# Minibinder swaps against bacterial hydroxymethylglutaryl-CoA reductase

Target, bacterial hydroxymethylglutaryl-CoA reductase (possibly a single domain): MVSIPPFLLRRLYVKGSLRRTDDGFEFQLRNQLGSGYARQMLPLKVNGKEVPLEQCSFSVDGQETPFTAVTPERPFTLALNRTTIVKVRGVPLEPGTHKVAMGFVVQGFGALSFDFTDVVS

Starting binder: EKLTAKEMRDLIKFAPNGNPKGFRIFLEELLKKGLREEARRLAKHYEKYSKEFKEIGKELLEQ

Structure prediction before any mutation:
Amino acid sequence: MVSIPPFLLRRLYVKGSLRRTDDGFEFQLRNQLGSGYARQMLPLKVNGKEVPLEQCSFSVDGQETPFTAVTPERPFTLALNRTTIVKVRGVPLEPGTHKVAMGFVVQGFGALSFDFTDVVS
Amino acid sequence: EKLTAKEMRDLIKFAPNGNPKGFRIFLEELLKKGLREEARRLAKHYEKYSKEFKEIGKELLEQ
């Protein structure tokens, strides 16, 4: 178990990027922190409520990777200085303030997590 | 407020050599939280890893 303060990992989130889509919502990550390989994604939480892994994916330059496809054999990395979109289906967000928590297991370090709070118009 | 000893040890392990930009971000965020002693400890640990790490520590912590 790793005890990295969430406020440091929160720098992955692109402030202001939380937005509604037709069937859910999305937000952006931009990795300026460092390279690592996620071998497992944990269920995302929205306002404390878990979202099934099957409803979440990464999108980089139009290439999608479902959260369920991230395994020790096929790890996922956030490329340094690239924008990654996290897309969530089947979870509509009302206008207003929302808290999103994201967790993942990193090779060599264990489980890491952070959360952010932002506004949806 | 203060990081625990475990948080500090884990932070040192997590911020390995190799990415000066990430190191700068960690120092900046610690300083924003008023955690100057923690920032000094992190910078001291990594100052020997490269000239770039050392210069970042000097820039952010010496005024």

All structures and effects on binding described here were predicted by computation, and none was measured.

## 1. F26L, E28D

Both swaps fell in binder helix 2, where Phe26 lay against target Leu8 and Leu33, and Glu28 grazed target Arg11. Relative to the starting baseline, predicted binding deteriorated, and the candidate was dropped.

Leu26 reached only Leu8, Asp28 held no lasting contact, and binder Gly22 lost its backbone hydrogen bond with target Gln32. A looser hold on the target's Gln32–Leu33 loop may have contributed, though neither swap was isolated.

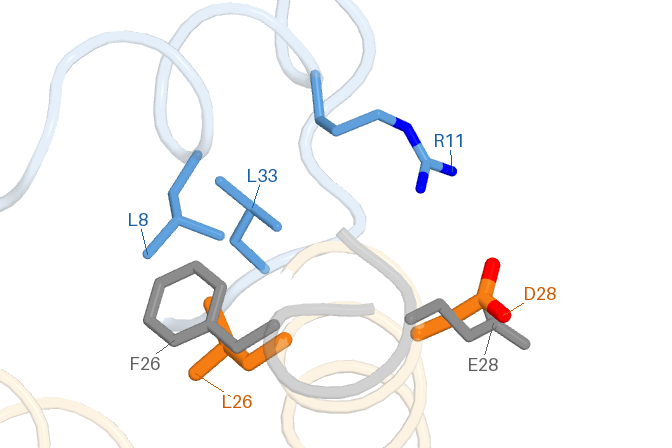
F26L and E28D, with old side chains in gray, new ones in orange, and target Leu8, Arg11 and Leu33 in blue. These views use one predicted model apiece and draw its polar contacts as dashes; the description keeps to bonds found in a majority of the models.

## 2. I25E, F26L

This candidate paired F26L with a glutamate at binder Ile25, a helix 2 residue nestled among target Arg11, Gln32 and Leu33. With both swaps in place, the binder was predicted to fall far short of the baseline, which was kept.

No reliable bound arrangement emerged. Burying a carboxylate beside Leu33 could have cost more than any attraction to Arg11 repaid, although F26L may have shared the blame.

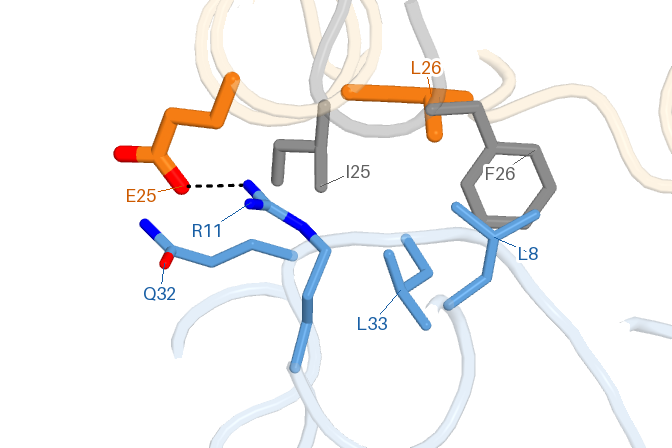
I25E and F26L with target Leu8, Arg11, Gln32 and Leu33.

## 3. K6Y, K21S, I25L

In binder helix 1, Lys6 hydrogen-bonded to the target's Met1 backbone and touched its Ser3. In helix 2, Lys21 brushed target Gln32 and Asn81, while Ile25 met Arg11, Gln32 and Leu33. Following the three swaps, modelled binding was reduced, and the baseline stood.

Leu25 kept the same partners and Ser21 still skimmed Gln32, but Tyr6 made no stable contact. Binder Asn17 gained a hydrogen bond to the target's Ser35 backbone, while binder Glu7 left Ser3. The contacts did not single out a cause.

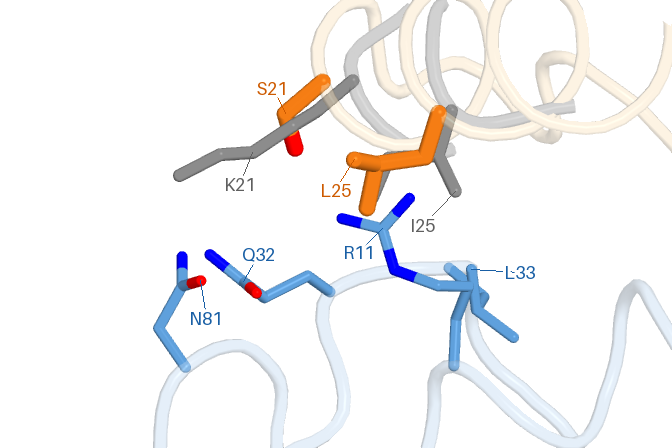
I25L and K21S with target Arg11, Gln32, Leu33 and Asn81.

## 4. D10Y, G22K

Binder Asp10, in helix 1, rested on target Val2 and Ser3 and hydrogen-bonded to the Ser3 backbone. Gly22, in helix 2, shared a backbone hydrogen bond with target Gln32. On evaluation, this candidate was predicted to bind far more weakly than the baseline and was set aside.

Its placement was uncertain. Tyrosine probably could not reproduce aspartate's short polar link, and lysine may have crowded a spot where the two backbones met.

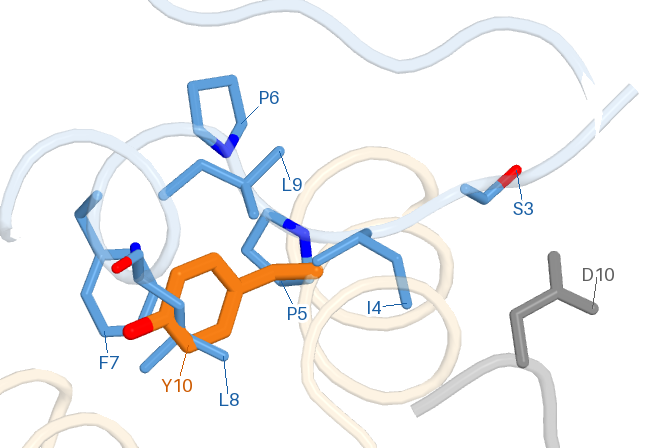
D10Y overlaid on the baseline pose, with target Ser3 through Leu9.

## 5. D10N, L11I, K13R, A15I

Along binder helix 1, Asp10 held target Val2 and Ser3, Leu11 touched Ile4 and Leu8, and Lys13 just reached Phe109. Binder Ala15, in the following loop, had no regular partner. Relative to the baseline, the candidate probably bound better, according to the prediction, and all four swaps were carried forward.

Asn10 kept aspartate's contacts and added Phe109. Arg13 also leaned on that ring and hydrogen-bonded to the target's Gly108 backbone. Ile11 sat on target Pro5 and Leu8, and Ile15 grazed target Leu33. Binder Phe14 gained target Leu33 and Gly34, and binder Pro16 also reached Gly34. Flat amide and guanidinium groups suit aromatic surfaces, so engaging Phe109 plausibly helped, but the credit belonged to the whole set.

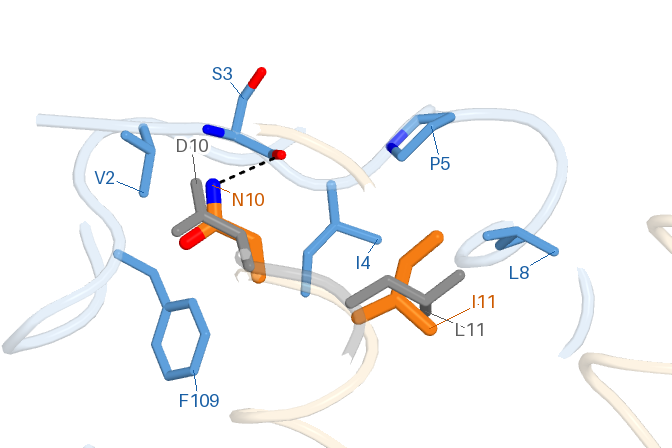
D10N and L11I, with the old binder overlaid on the new pose, near target Ser3, Ile4, Pro5, Leu8 and Phe109.

## 6. K6Y, N19F, F26L, E29I

Binder Lys6 now touched target Val2, and loop residue Asn19 hydrogen-bonded to the backbone of target Gln32 and Leu33. Binder Phe26 covered target Leu8 and Leu33, while Glu29 lay across target Phe7, Leu8 and Arg11, salt-bridging the arginine. The mutant was expected to bind far less avidly than the baseline and was discarded.

It could not be positioned with confidence. Phenylalanine cannot supply an amide's hydrogen bonds, nor isoleucine a salt bridge, so lost polar anchors were a likely cause.

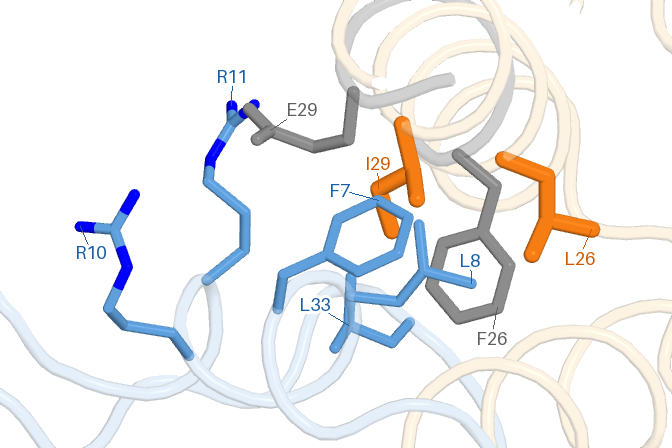
E29I and F26L overlaid on the baseline pose, with target Phe7, Leu8, Arg10, Arg11 and Leu33.

## 7. K6E, N17P

These swaps replaced binder Lys6, which rested on target Val2, and binder Asn17, a loop residue with no persistent contact. Relative to the baseline, computed binding improved, and both swaps were retained.

Neither Glu6 nor Pro17 engaged the target steadily, and binder Pro16 lost target Gly34, so the contacts did not explain the gain. Proline might have stiffened the loop, or glutamate might have stabilized the start of helix 1.

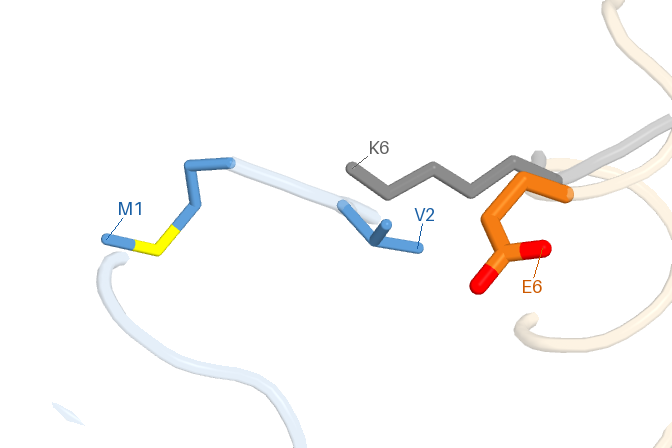
K6E with target Met1 and Val2.

## 8. E7L, N10S, I25Q, K33F

In binder helix 1, Glu7 skimmed target Ser3 and Pro5, and Asn10 touched Phe109. In helix 2, Ile25 met target Arg11, Gln32 and Leu33, and Lys33 lay on Phe7. With these swaps in place, the modelled binder appeared to underperform the baseline by a wide margin, and none was kept.

There was no trustworthy pose to inspect. Serine may have been too short to reach Phe109, and glutamine, like glutamate earlier, put a polar group at hydrophobic position 25.

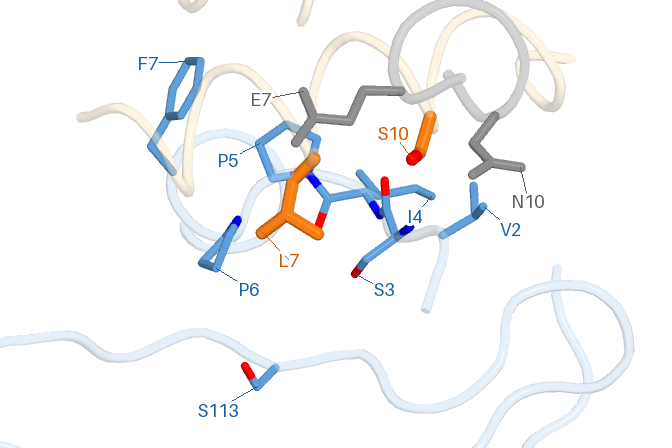
N10S and E7L overlaid on the baseline pose, with target Val2 through Phe7 and Ser113.

## 9. E7Q, F14L, F26A

Binder Glu7 lightly touched target Ser3 and Pro5. Further along helix 1, Phe14 spread over target Ile4, Leu9, Leu33, Gly34 and Phe109, while Phe26 in helix 2 covered Leu8 and Leu33. Following the swaps, predicted binding was greatly enhanced, and this candidate became the baseline.

Gln7 hydrogen-bonded to the target's Val2 backbone, and binder Thr4 picked up target Met1. Leu14 kept Ile4, Gly34 and Phe109, whereas Ala26 scarcely reached Leu8. Both rings were thus dispensable in this combination. Smaller side chains may have let the helices seat better, but that could not be separated from the new hydrogen bond.

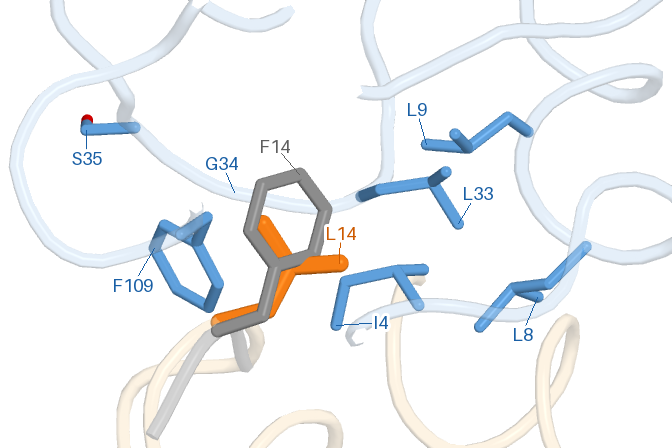
F14L with target Ile4, Leu8, Leu9, Leu33, Gly34, Ser35 and Phe109.

## 10. L3F, Q7S

Leu3, in the binder's opening loop, sat on target Pro5, and Gln7 hydrogen-bonded to the target's Val2 backbone. When evaluated, the candidate was computed to bind more weakly than the baseline, which stayed.

Phe3 reached both Pro5 and target Phe7, while binder Leu35 lost Phe7. Ser7 touched Pro5 without making the hydrogen bond, and binder Thr4 left target Met1. Serine was probably too short for the backbone link, and the new ring may merely have displaced Leu35.

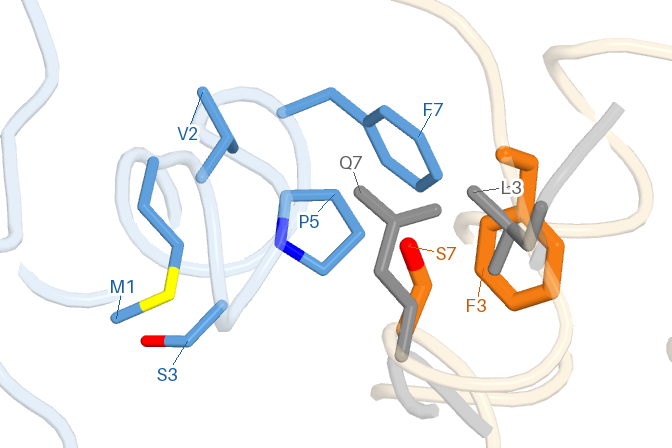
Q7S and L3F with target Met1, Val2, Ser3, Pro5 and Phe7.

## 11. K33E, H45K

Binder Lys33, late in helix 2, lay against target Phe7, while His45 in helix 3 had no consistent target contact. Relative to the baseline, predicted binding was probably about the same, and neither swap was adopted.

Glu33 still touched Phe7, and Lys45 remained unengaged. Tolerance of the charge reversal suggested that the ring mainly used the methylene groups common to lysine and glutamate.

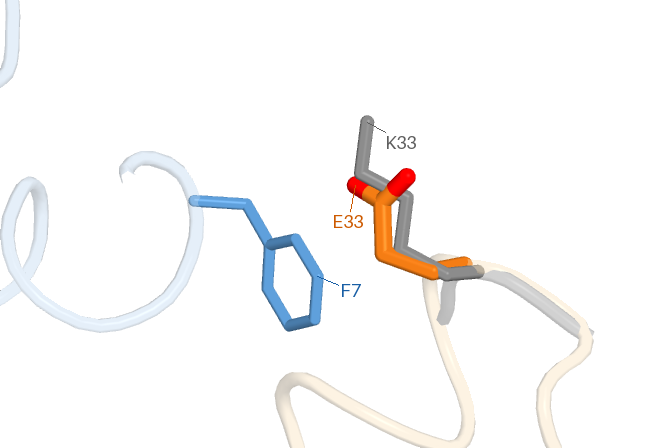
K33E with target Phe7.

## 12. T4L, E6I, I25Y, E29Y

Binder Thr4 touched target Met1, which Glu6 only brushed. Binder Ile25 and Glu29 flanked target Arg11, with Glu29 supplying a salt bridge. This mutant was predicted to bind much less avidly than the baseline and was not retained.

The complex had no dependable geometry. Two bulky tyrosines on neighboring helical turns could have overcrowded the surface around Arg11, and E29Y also removed a complementary charge.

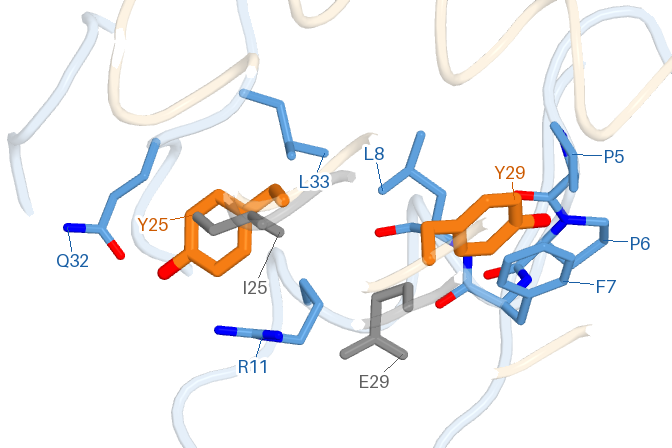
I25Y and E29Y overlaid on the baseline pose, with target Phe7, Leu8, Arg11, Gln32 and Leu33.

## 13. K33E, L35M

Binder Lys33 and Leu35, the latter in the loop after helix 2, both bordered target Phe7. Modelled binding persisted essentially unchanged, so the baseline was kept.

Glu33 and Met35 both maintained contact with the ring. Methionine, hydrophobic and close to leucine in size, apparently did the same job.

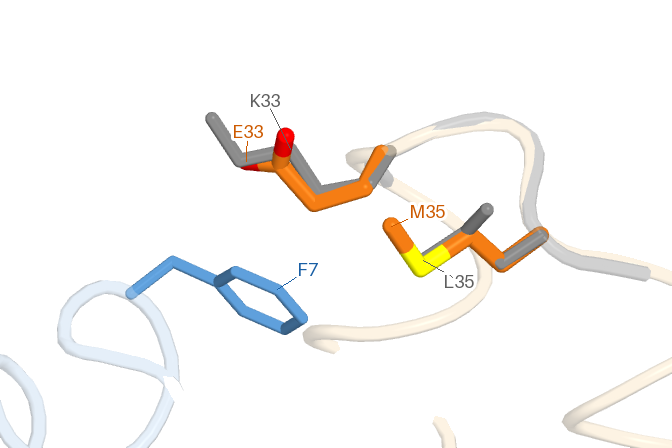
K33E and L35M with target Phe7.

## 14. Q7L, K21Y, G22H

Binder Gln7 hydrogen-bonded to the target's Val2 backbone. Early in helix 2, Lys21 rested on target Gln32, and Gly22 grazed Gln32 and Leu33. With the swaps in place, the binder was predicted to trail far behind the baseline and was dropped.

Its binding mode was unresolved. Leucine has no side-chain group for hydrogen bonding, and histidine, like lysine earlier, may have been too large for position 22, though neither was tested alone.

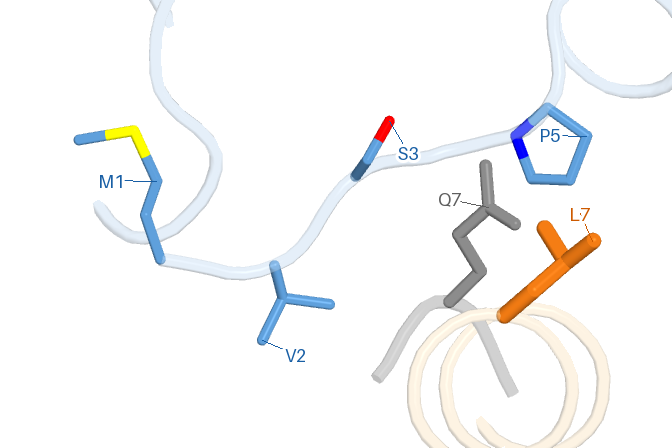
Q7L with target Met1, Val2, Ser3 and Pro5.

## 15. N10M, L14K, N19D, E28D

Binder Asn10 hydrogen-bonded to the target backbone at Ser3, and Asn19 did so at Gln32 and Leu33. Binder Leu14 sat among target Ile4, Gly34 and Phe109, and Glu28 now salt-bridged target Arg11. Following these swaps, computed binding was sharply reduced, and the baseline held.

No convincing pose was found. Lysine probably paid heavily for bringing charge into a hydrophobic patch, while methionine and aspartate lacked asparagine's hydrogen-bond donor.

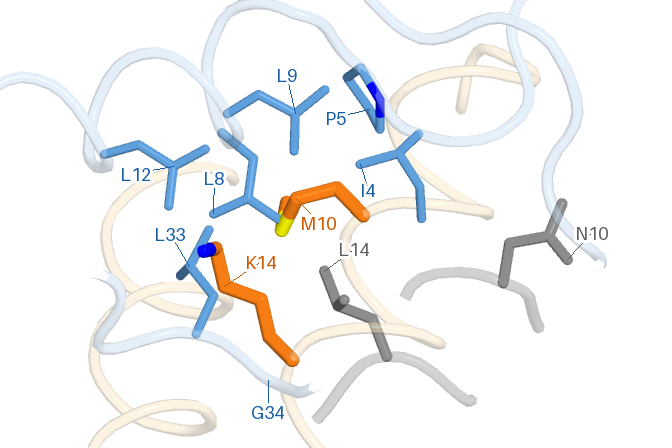
L14K and N10M overlaid on the baseline pose, with target Ile4, Leu8, Leu9, Leu12, Leu33 and Gly34.

## 16. I11V, L14F, E29P, K33E

In binder helix 1, Ile11 touched target Pro5 and Leu8, and Leu14 met Ile4, Gly34 and Phe109. Binder Glu29 salt-bridged target Arg11 and, like Lys33, bordered Phe7. The mutant was expected to bind far less avidly than the baseline and was set aside.

Val11 lost Pro5, while Phe14 added target Leu9, Leu33 and Ser35. Glu33 stayed on Phe7, and Pro29 kept its neighbors but lost the salt bridge. Because proline also strains helices, E29P was the leading suspect, though it was not isolated.

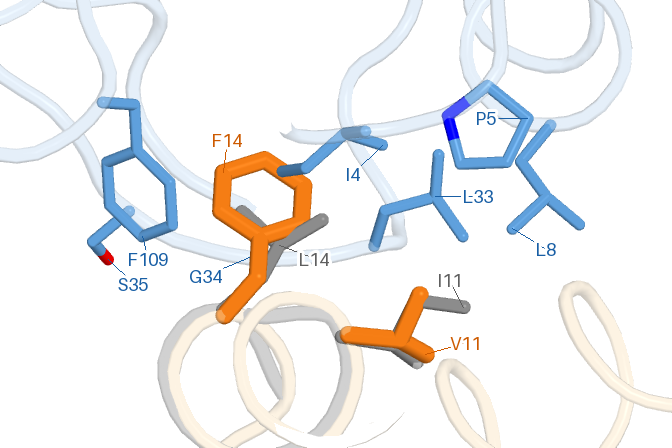
L14F and I11V with target Ile4, Pro5, Leu8, Leu33, Gly34, Ser35 and Phe109.

## 17. L27V, K33E

In binder helix 2, Leu27 had no sustained target contact, and Lys33 leaned on target Phe7. Relative to the baseline, the candidate probably bound about equally in the prediction, and the swaps were not carried forward.

Val27 stayed out of the interface and Glu33 kept Phe7, again suggesting that charge mattered little at position 33.

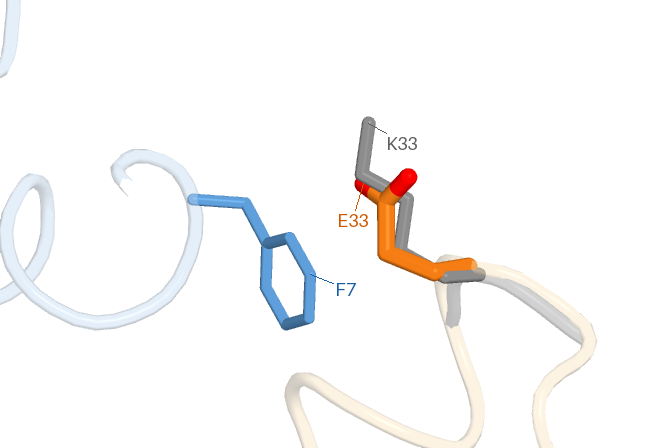
K33E beside target Phe7.

## What the predictions favored

The best design was candidate 9, which combined K6E, E7Q, D10N, L11I, K13R, F14L, A15I, N17P and F26A. It had a confidently modelled interface and was predicted to bind far better than the starting binder.

Final binder: EKLTAEQMRNIIRLIPPGNPKGFRIALEELLKKGLREEARRLAKHYEKYSKEFKEIGKELLEQ

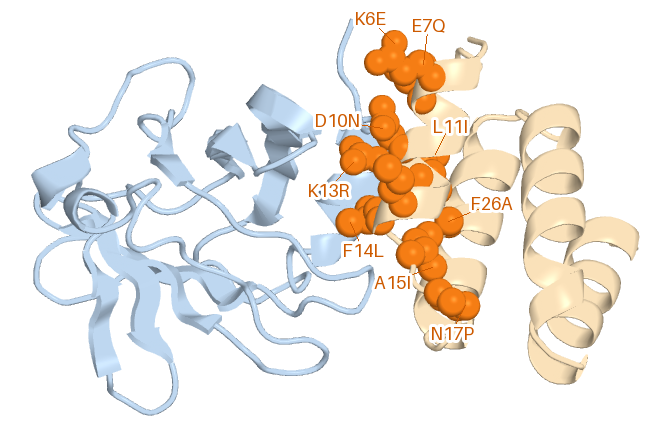
The final complex, with the target in pale blue, the binder in pale orange and side chains that differ from the start as orange spheres.

The predictions favored medium-sized aliphatic side chains at the center of the interface: binder Ile11 on target Pro5 and Leu8, Leu14 on target Ile4, Gly34 and Phe109, and Ile25 against target Arg11, Gln32 and Leu33. Around these, they favored polar side chains able to reach the backbone of the target's loops, with binder Gln7, Asn10, Arg13 and Asn19 bonding to Val2, Ser3, Gly108 and Gln32–Leu33, respectively. Binder Glu28 and Glu29 complemented the charge of target Arg11. Beside target Phe7, binder position 33 accepted either charge, and position 35 leucine or methionine.

Disfavored candidates put charge at binder position 14, polar or aromatic groups at 25, or bulk at 22, or gave up Glu29 or the backbone-binding amides. Since every candidate combined several swaps, these preferences for individual positions remained inferences.